# Mutating a minibinder against an EthD domain-containing protein

The target, an EthD domain-containing protein from Actinomycetota: MMMLTCLVRRKPGMSPEEFHRYWRDRHGPFVASTKSGSYVVRYEQHHRALADYPPEDDGGFDGVTVQWFRSRADYEAHVSAPDFAEVWADIERFLDVDRLTYVLTDETAVIVDGDA

The starting binder, 93 residues long: KKTKAEKAKEALKDPAAEKAYTALRMKIVKLLKKLFKDLKDPDPDVVKELKKELKKLGNPYLIAQFFPYLRMQFPNRKHYKRAKKYVEKLLKE

The site runs from target Y75 through the P82 loop to W88, and takes in strand residues L4 and Y102 and the loop from V97 to L100. It offers both hydrophobic side chains and backbone available for hydrogen bonds. The binder's helix 4 supplies most of the contacts.

Every structure and effect described here is computed, and none has been confirmed by experiment. Each variant is made from the best design so far, called the reference, and compared with it.

## L12F and P68A

Binder L12, in helix 1, grazes target P82, while P68 in helix 4 rests against target F84, A85 and W88. The variant ranks worse and is dropped. It cannot be placed reliably on the target, so contacts cannot tell us which mutation is responsible.

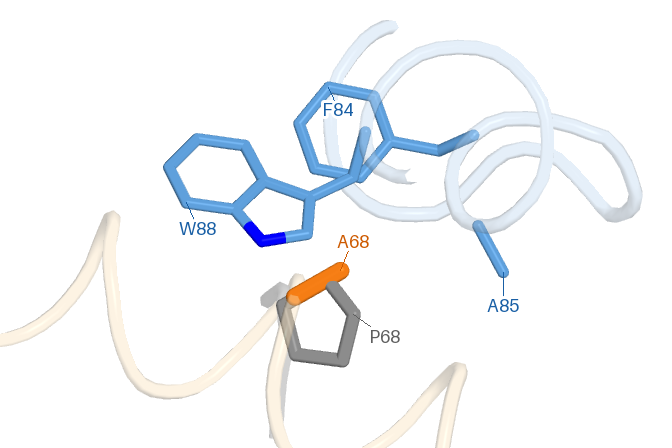
P68A beside target F84, A85 and W88, with the old side chain gray, the new one orange and target residues blue. Throughout, dashed lines are the polar contacts of just the one model drawn; the description keeps to bonds found in a majority of the models.

## Q65E and Y69K

In helix 4, Q65 hydrogen-bonds to the backbone of target P82 and A85, and Y69 bonds to target E76 and touches V79. This pair ranks worse, leaving the reference unchanged. Its placement is uncertain, but glutamate cannot donate hydrogen bonds as glutamine does, which may matter beside backbone carbonyls.

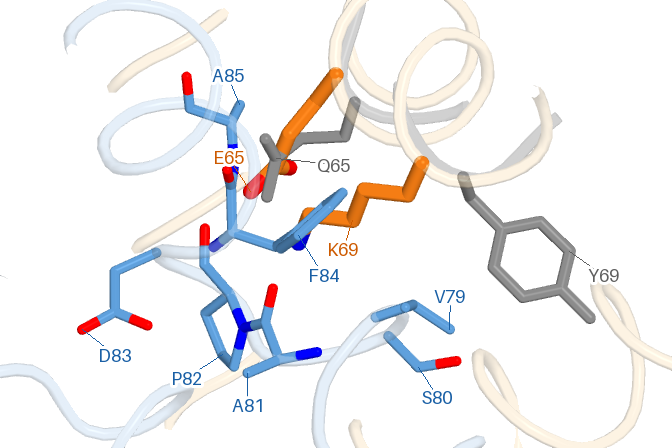
Y69K and Q65E, overlaid on the reference pose, along target V79 to A85.

## A64K, Q65N and R77L

A64 in helix 4 has no consistent partner, Q65 bonds to the target backbone, and R77 in helix 5 lies against target D98. The variant ranks better and becomes the reference. K64 brushes target A85, N65 sits against it, and L77 keeps the D98 contact. The shorter amide may fit more easily, though no mutation is isolated.

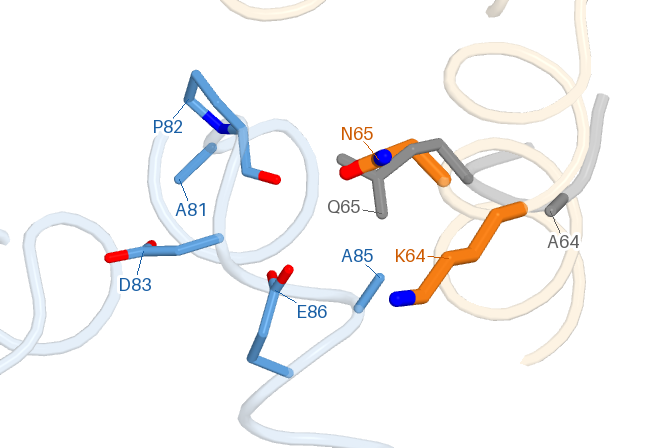
Q65N and A64K near target P82, A85 and E86.

## P42S and Y69S

Binder loop residue P42 makes no lasting contact; Y69 bonds to target E76 and leans on E76 and V79. The result ranks better, and both mutations are kept. S42 stays unengaged, while S69 hydrogen-bonds to target S80 and the V79 backbone. Binder L12 and Y21 now meet target P82, and binder R25 bonds to the target's A81 backbone, suggesting that serine allows a closer approach.

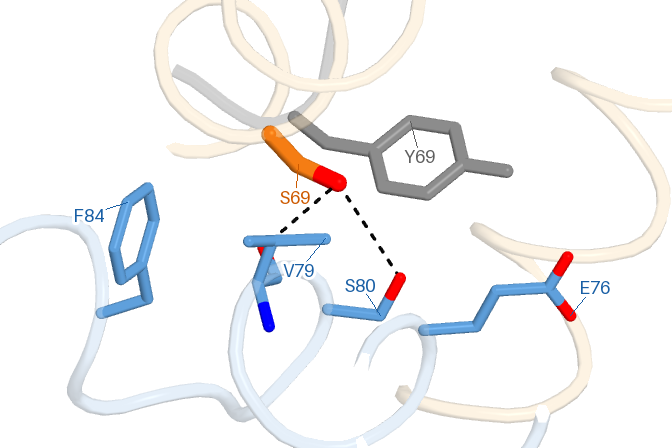
Y69S among target E76, V79, S80 and F84.

## M72F, P75I and L77Y

M72 in helix 4 nestles among target L4, V79, F84, W88 and Y102. P75, in the following loop, touches target Y102, and L77 skims target D98. Mutating all three ranks far worse, and the reference stands. No dependable pose emerges; a rigid ring may fit the pocket less well than flexible methionine, but the other mutations could contribute.

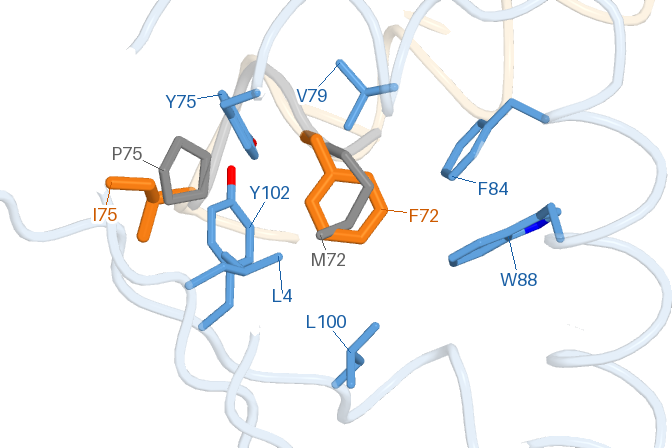
M72F and P75I with target L4, V79, F84, W88 and Y102.

## K9Y, R25M and P68A

K9 in helix 1 forms a salt bridge with target E86, R25 in helix 2 bonds to the backbone of target S80 and A81, and P68 contacts target F84, A85 and W88. This combination ranks better and is carried forward.

Y9 lies against target P82 and D83, M25 touches target S80, and A68 keeps proline's partners. Binder E18 gains a salt bridge to target K35, and binder Y61 and N65 gain bonds to the target backbone, although binder Y21 leaves P82. Removing a proline may relax helix 4, but the credit belongs to the set.

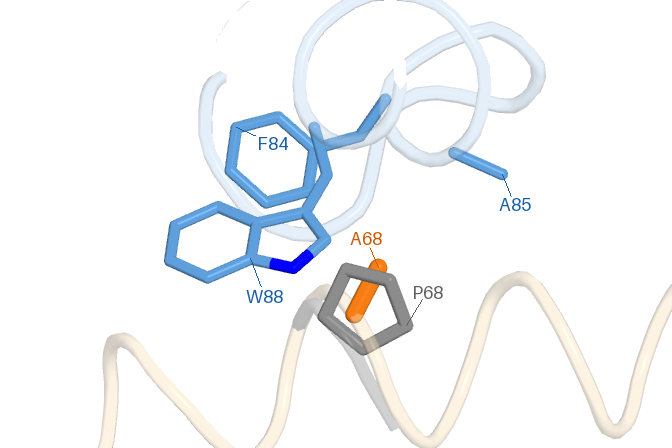
P68A facing target F84, A85 and W88.

## R71D and P75V

R71 in helix 4 lies along target W88 and hydrogen-bonds to the V97 and L100 backbone; P75 touches target Y102. The variant ranks far worse and is discarded. D71 and V75 still meet those aromatic residues, but arginine's bonds vanish, as do binder M72's backbone bonds to target Y75 and Y102. Short, acidic aspartate probably cannot replace a long donor reaching toward carbonyls.

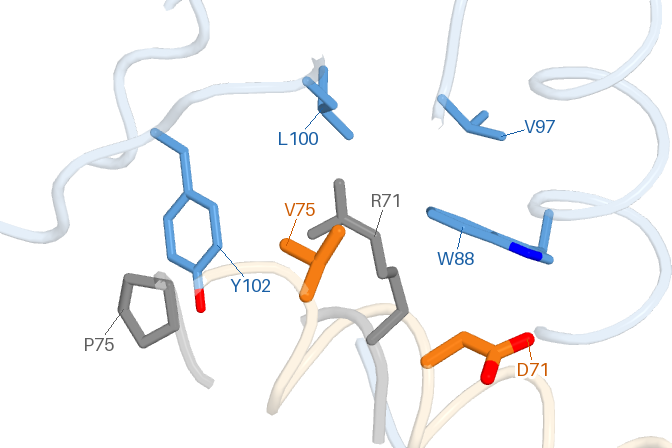
R71D and P75V with target W88, V97, L100 and Y102.

## Y61F and P75Q

Y61 in helix 4 bonds to the backbone of target P82, and P75 rests on target Y102. Together the mutations rank worse, so neither stays. Q75 keeps its partner and adds a backbone bond to it, but F61 loses steady contact and binder R71 loses its bond to Y102. The missing hydroxyl is a plausible cost.

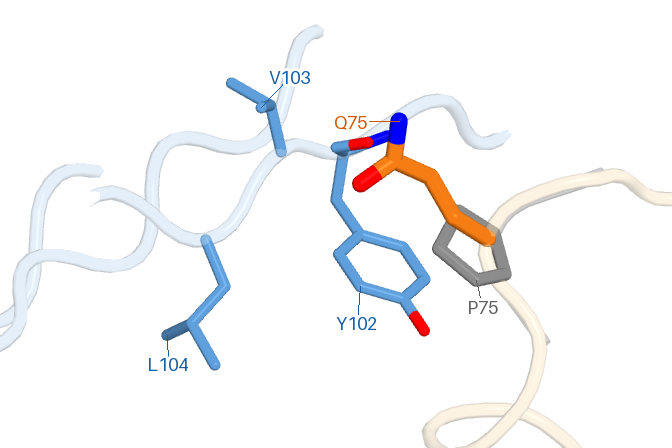
P75Q beside target Y102, V103 and L104.

## Y61F, Q73E and P75K

Y61 holds the backbone of target P82, while Q73, ending helix 4, bonds through its own backbone to target Y102, which P75 also touches. This variant ranks worse and is set aside. K75 stays on Y102, but F61 and E73 make only glancing contacts. Binder R71 loses bonds to target L100 and Y102, and binder M72 leaves target L4, suggesting a loosened central interface.

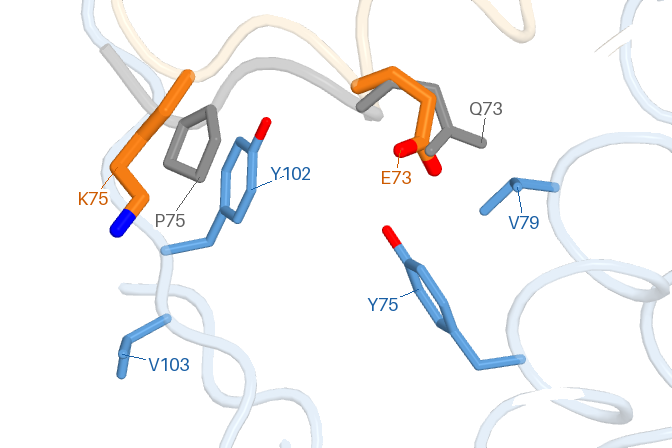
Q73E and P75K near target Y75, V79 and Y102.

## K64D, N65F and M72S

K64 touches target A85, N65 bonds to the backbone of target A81, F84 and A85, and M72 fills the hydrophobic pocket. The ranking is far worse, and the reference holds. With no trustworthy pose, we can only infer the cause: phenylalanine lacks the amide's bonding groups, and serine would leave the pocket largely empty.

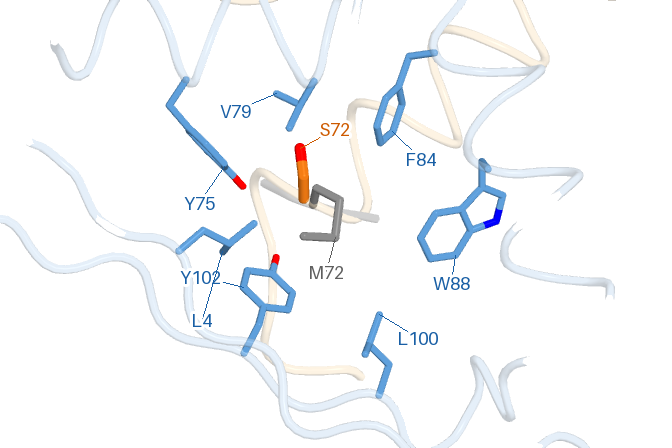
M72S, overlaid on the reference pose, among target L4, V79, F84, W88 and Y102.

## L12K, A68F and R71L

L12 contacts target P82, A68 faces target F84, A85 and W88, and R71 reaches the backbone of target V97 and L100. These mutations rank far worse and are not kept. The binder's position is unresolved. Leucine cannot make arginine's side-chain bonds, and phenylalanine may crowd position 68.

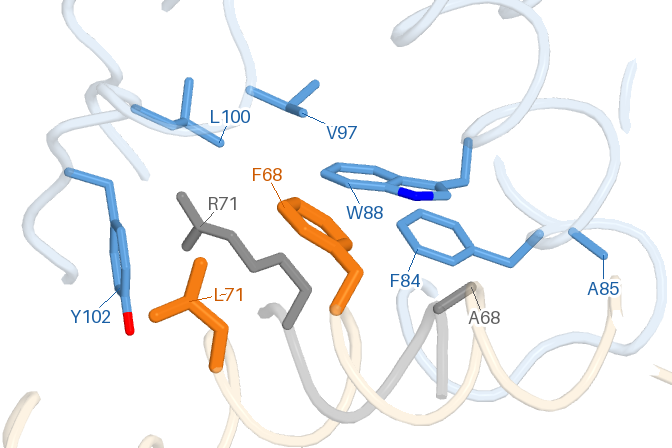
R71L and A68F with target F84, A85, W88, V97 and L100.

## N65F and A68S

N65 bonds to the backbone of target A81, F84 and A85, next to A68's patch on target F84, A85 and W88. The pair ranks far worse and is rejected. F65 retains only A85 and S68 only W88, while binder E18 and Y61 lose polar contacts. Losing the amide's bonds and making position 68 polar may both hurt.

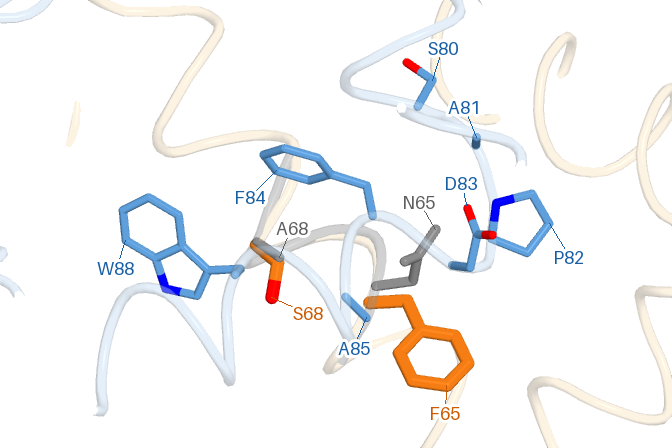
N65F and A68S along target S80 to A85 and W88.

## A68F, R71F and M72W

Binder A68, R71 and M72 all touch target W88, with R71 also bonding to the target backbone and M72 occupying the pocket. The aromatic trio ranks far worse, so the reference remains. F68 keeps its partners and W72 additionally reaches target C6 and L100. However, F71 lacks the bonds to target V97 and L100, and binder N65 loses its bond to target F84. Extra hydrophobic contact apparently does not compensate.

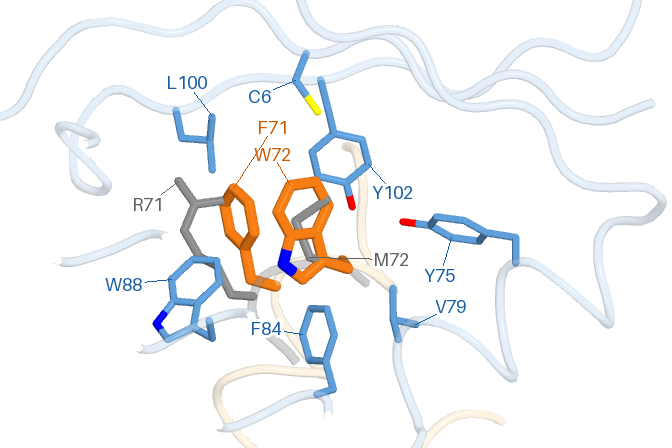
M72W and R71F among target C6, F84, W88, L100 and Y102.

## S69Y and Q73A

S69 bonds to the backbone of target V79, and Q73's backbone bonds to target Y102. The variant ranks worse and goes no further. Y69 recovers its bond to target E76, but A73 only grazes Y102, and binder R71 loses bonds to target L100 and Y102. Tyrosine's bulk may shift helix 4, consistent with the earlier gain involving serine.

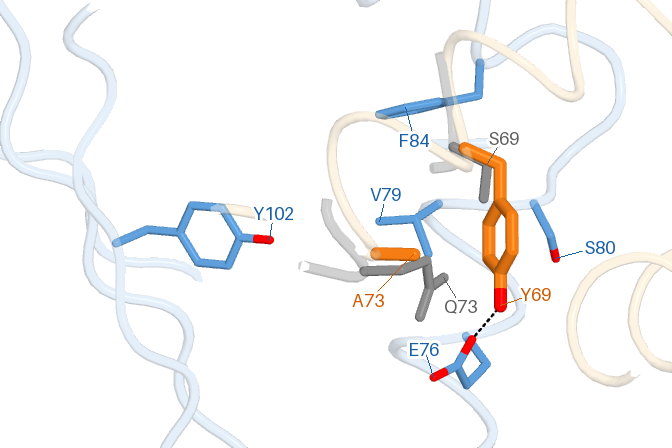
S69Y and Q73A near target E76, V79, S80 and Y102.

## Y9K and F36P

Y9 lies against target P82 and D83; binder loop residue F36 has no regular target contact. This variant ranks better and takes over as the reference. K9 restores the salt bridge to target E86, binder T22 gains contact with target E76, and P36 stays unengaged. Charge pairing is a likely contributor, though proline could act through the binder's fold.

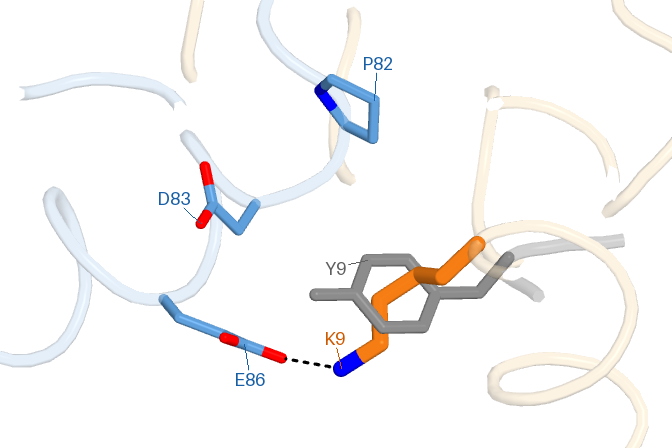
Y9K beside target P82, D83 and E86.

## T22L, P75W and L77R

T22 in helix 2 touches target E76 and hydrogen-bonds to S80; P75 and L77 meet target Y102 and D98, respectively. The set ranks far worse and is dropped. L22 contacts target A77 and S80, W75 stays on Y102, and R77 adds a bond to the D98 backbone. Binder R71 and Q73 lose their respective bonds to target L100 and Y102, perhaps because bulky tryptophan displaces the helix end.

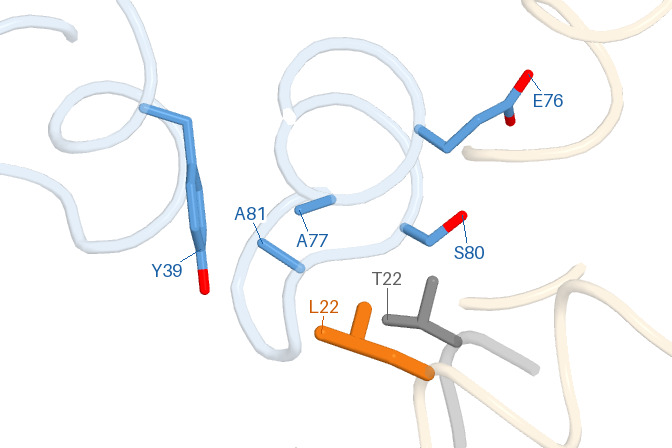
T22L with target E76, A77 and S80.

## T22L, L35I and K37P

T22 engages target E76 and S80, whereas binder loop residues L35 and K37 have no steady partners. The ranking is essentially unchanged, and the reference is retained. L22 again meets target A77 and S80, and binder S69 gains a bond to S80, possibly offsetting threonine's. This suggests that P75W, L77R or both drove the preceding drop.

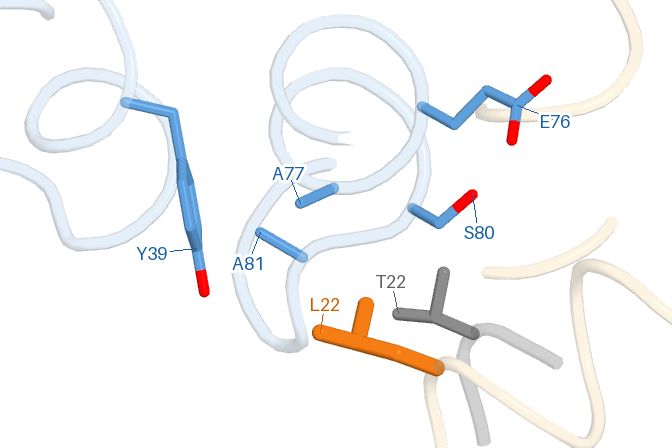
T22L near target Y39, A77 and S80.

## T22L, A23K and G58D

T22 touches target E76 and S80, while its neighbour A23 and binder loop residue G58 make no stable contact. This variant ranks worse and is not adopted. L22 sits as before, and neither K23 nor D58 engages the target. The contacts do not explain the decline; replacing a loop glycine might strain the binder.

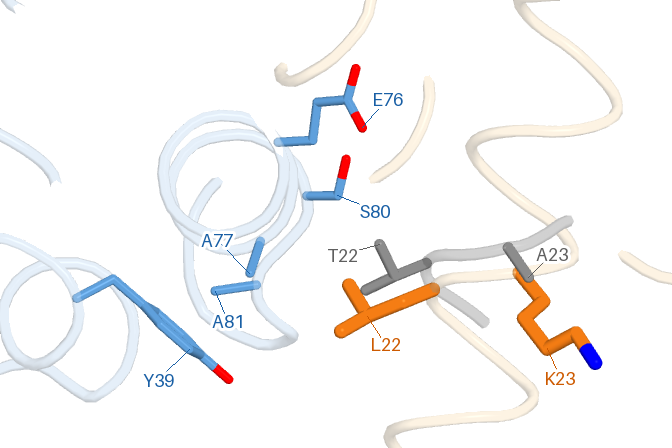
T22L and A23K near target E76, A77 and S80.

## The final design

The best design is the variant that introduces Y9K and F36P: KKTKAEKAKEALKDPAAEKAYTALMMKIVKLLKKLPKDLKDSDPDVVKELKKELKKLGNPYLIKNFFASLRMQFPNLKHYKRAKKYVEKLLKE

It ranks far better than the start, and its interface is predicted with confidence. It carries R25M, F36P, P42S, A64K, Q65N, P68A, Y69S and R77L, with position 9 back to lysine.

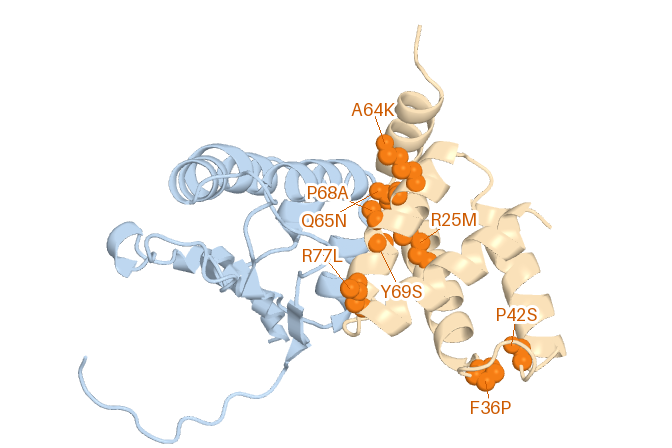
The final complex, with the target pale blue, the binder pale orange and side chains that differ from the start as orange spheres.

## What this target wants from a binder

The predictions favor a helix that combines modest hydrophobic side chains with hydrogen bonds to the target backbone. Flexible M72 fills the pocket lined by target L4, V79, F84, W88 and Y102. Long R71 reaches the backbone of target V97 and L100, while N65's amide and Y61's hydroxyl engage the backbone around target P82. Small residues suit the positions between: alanine at 68 and serine at 69.

At the edges, the favored design pairs binder K9 with target E86 and binder E18 with target K35. Binder M25, P75 and L77 cover target S80, Y102 and D98, respectively, and position 22 appears to tolerate leucine.

The predictions disfavor variants with aromatic residues at 65, 68, 69 or 72, a tiny residue at 72, or replacements for binder Y61, R71, Q73 or P75. Because the mutations come in groups, each preference is an inference, but preserving the backbone hydrogen bonds seems to serve predicted binding better than adding bulk.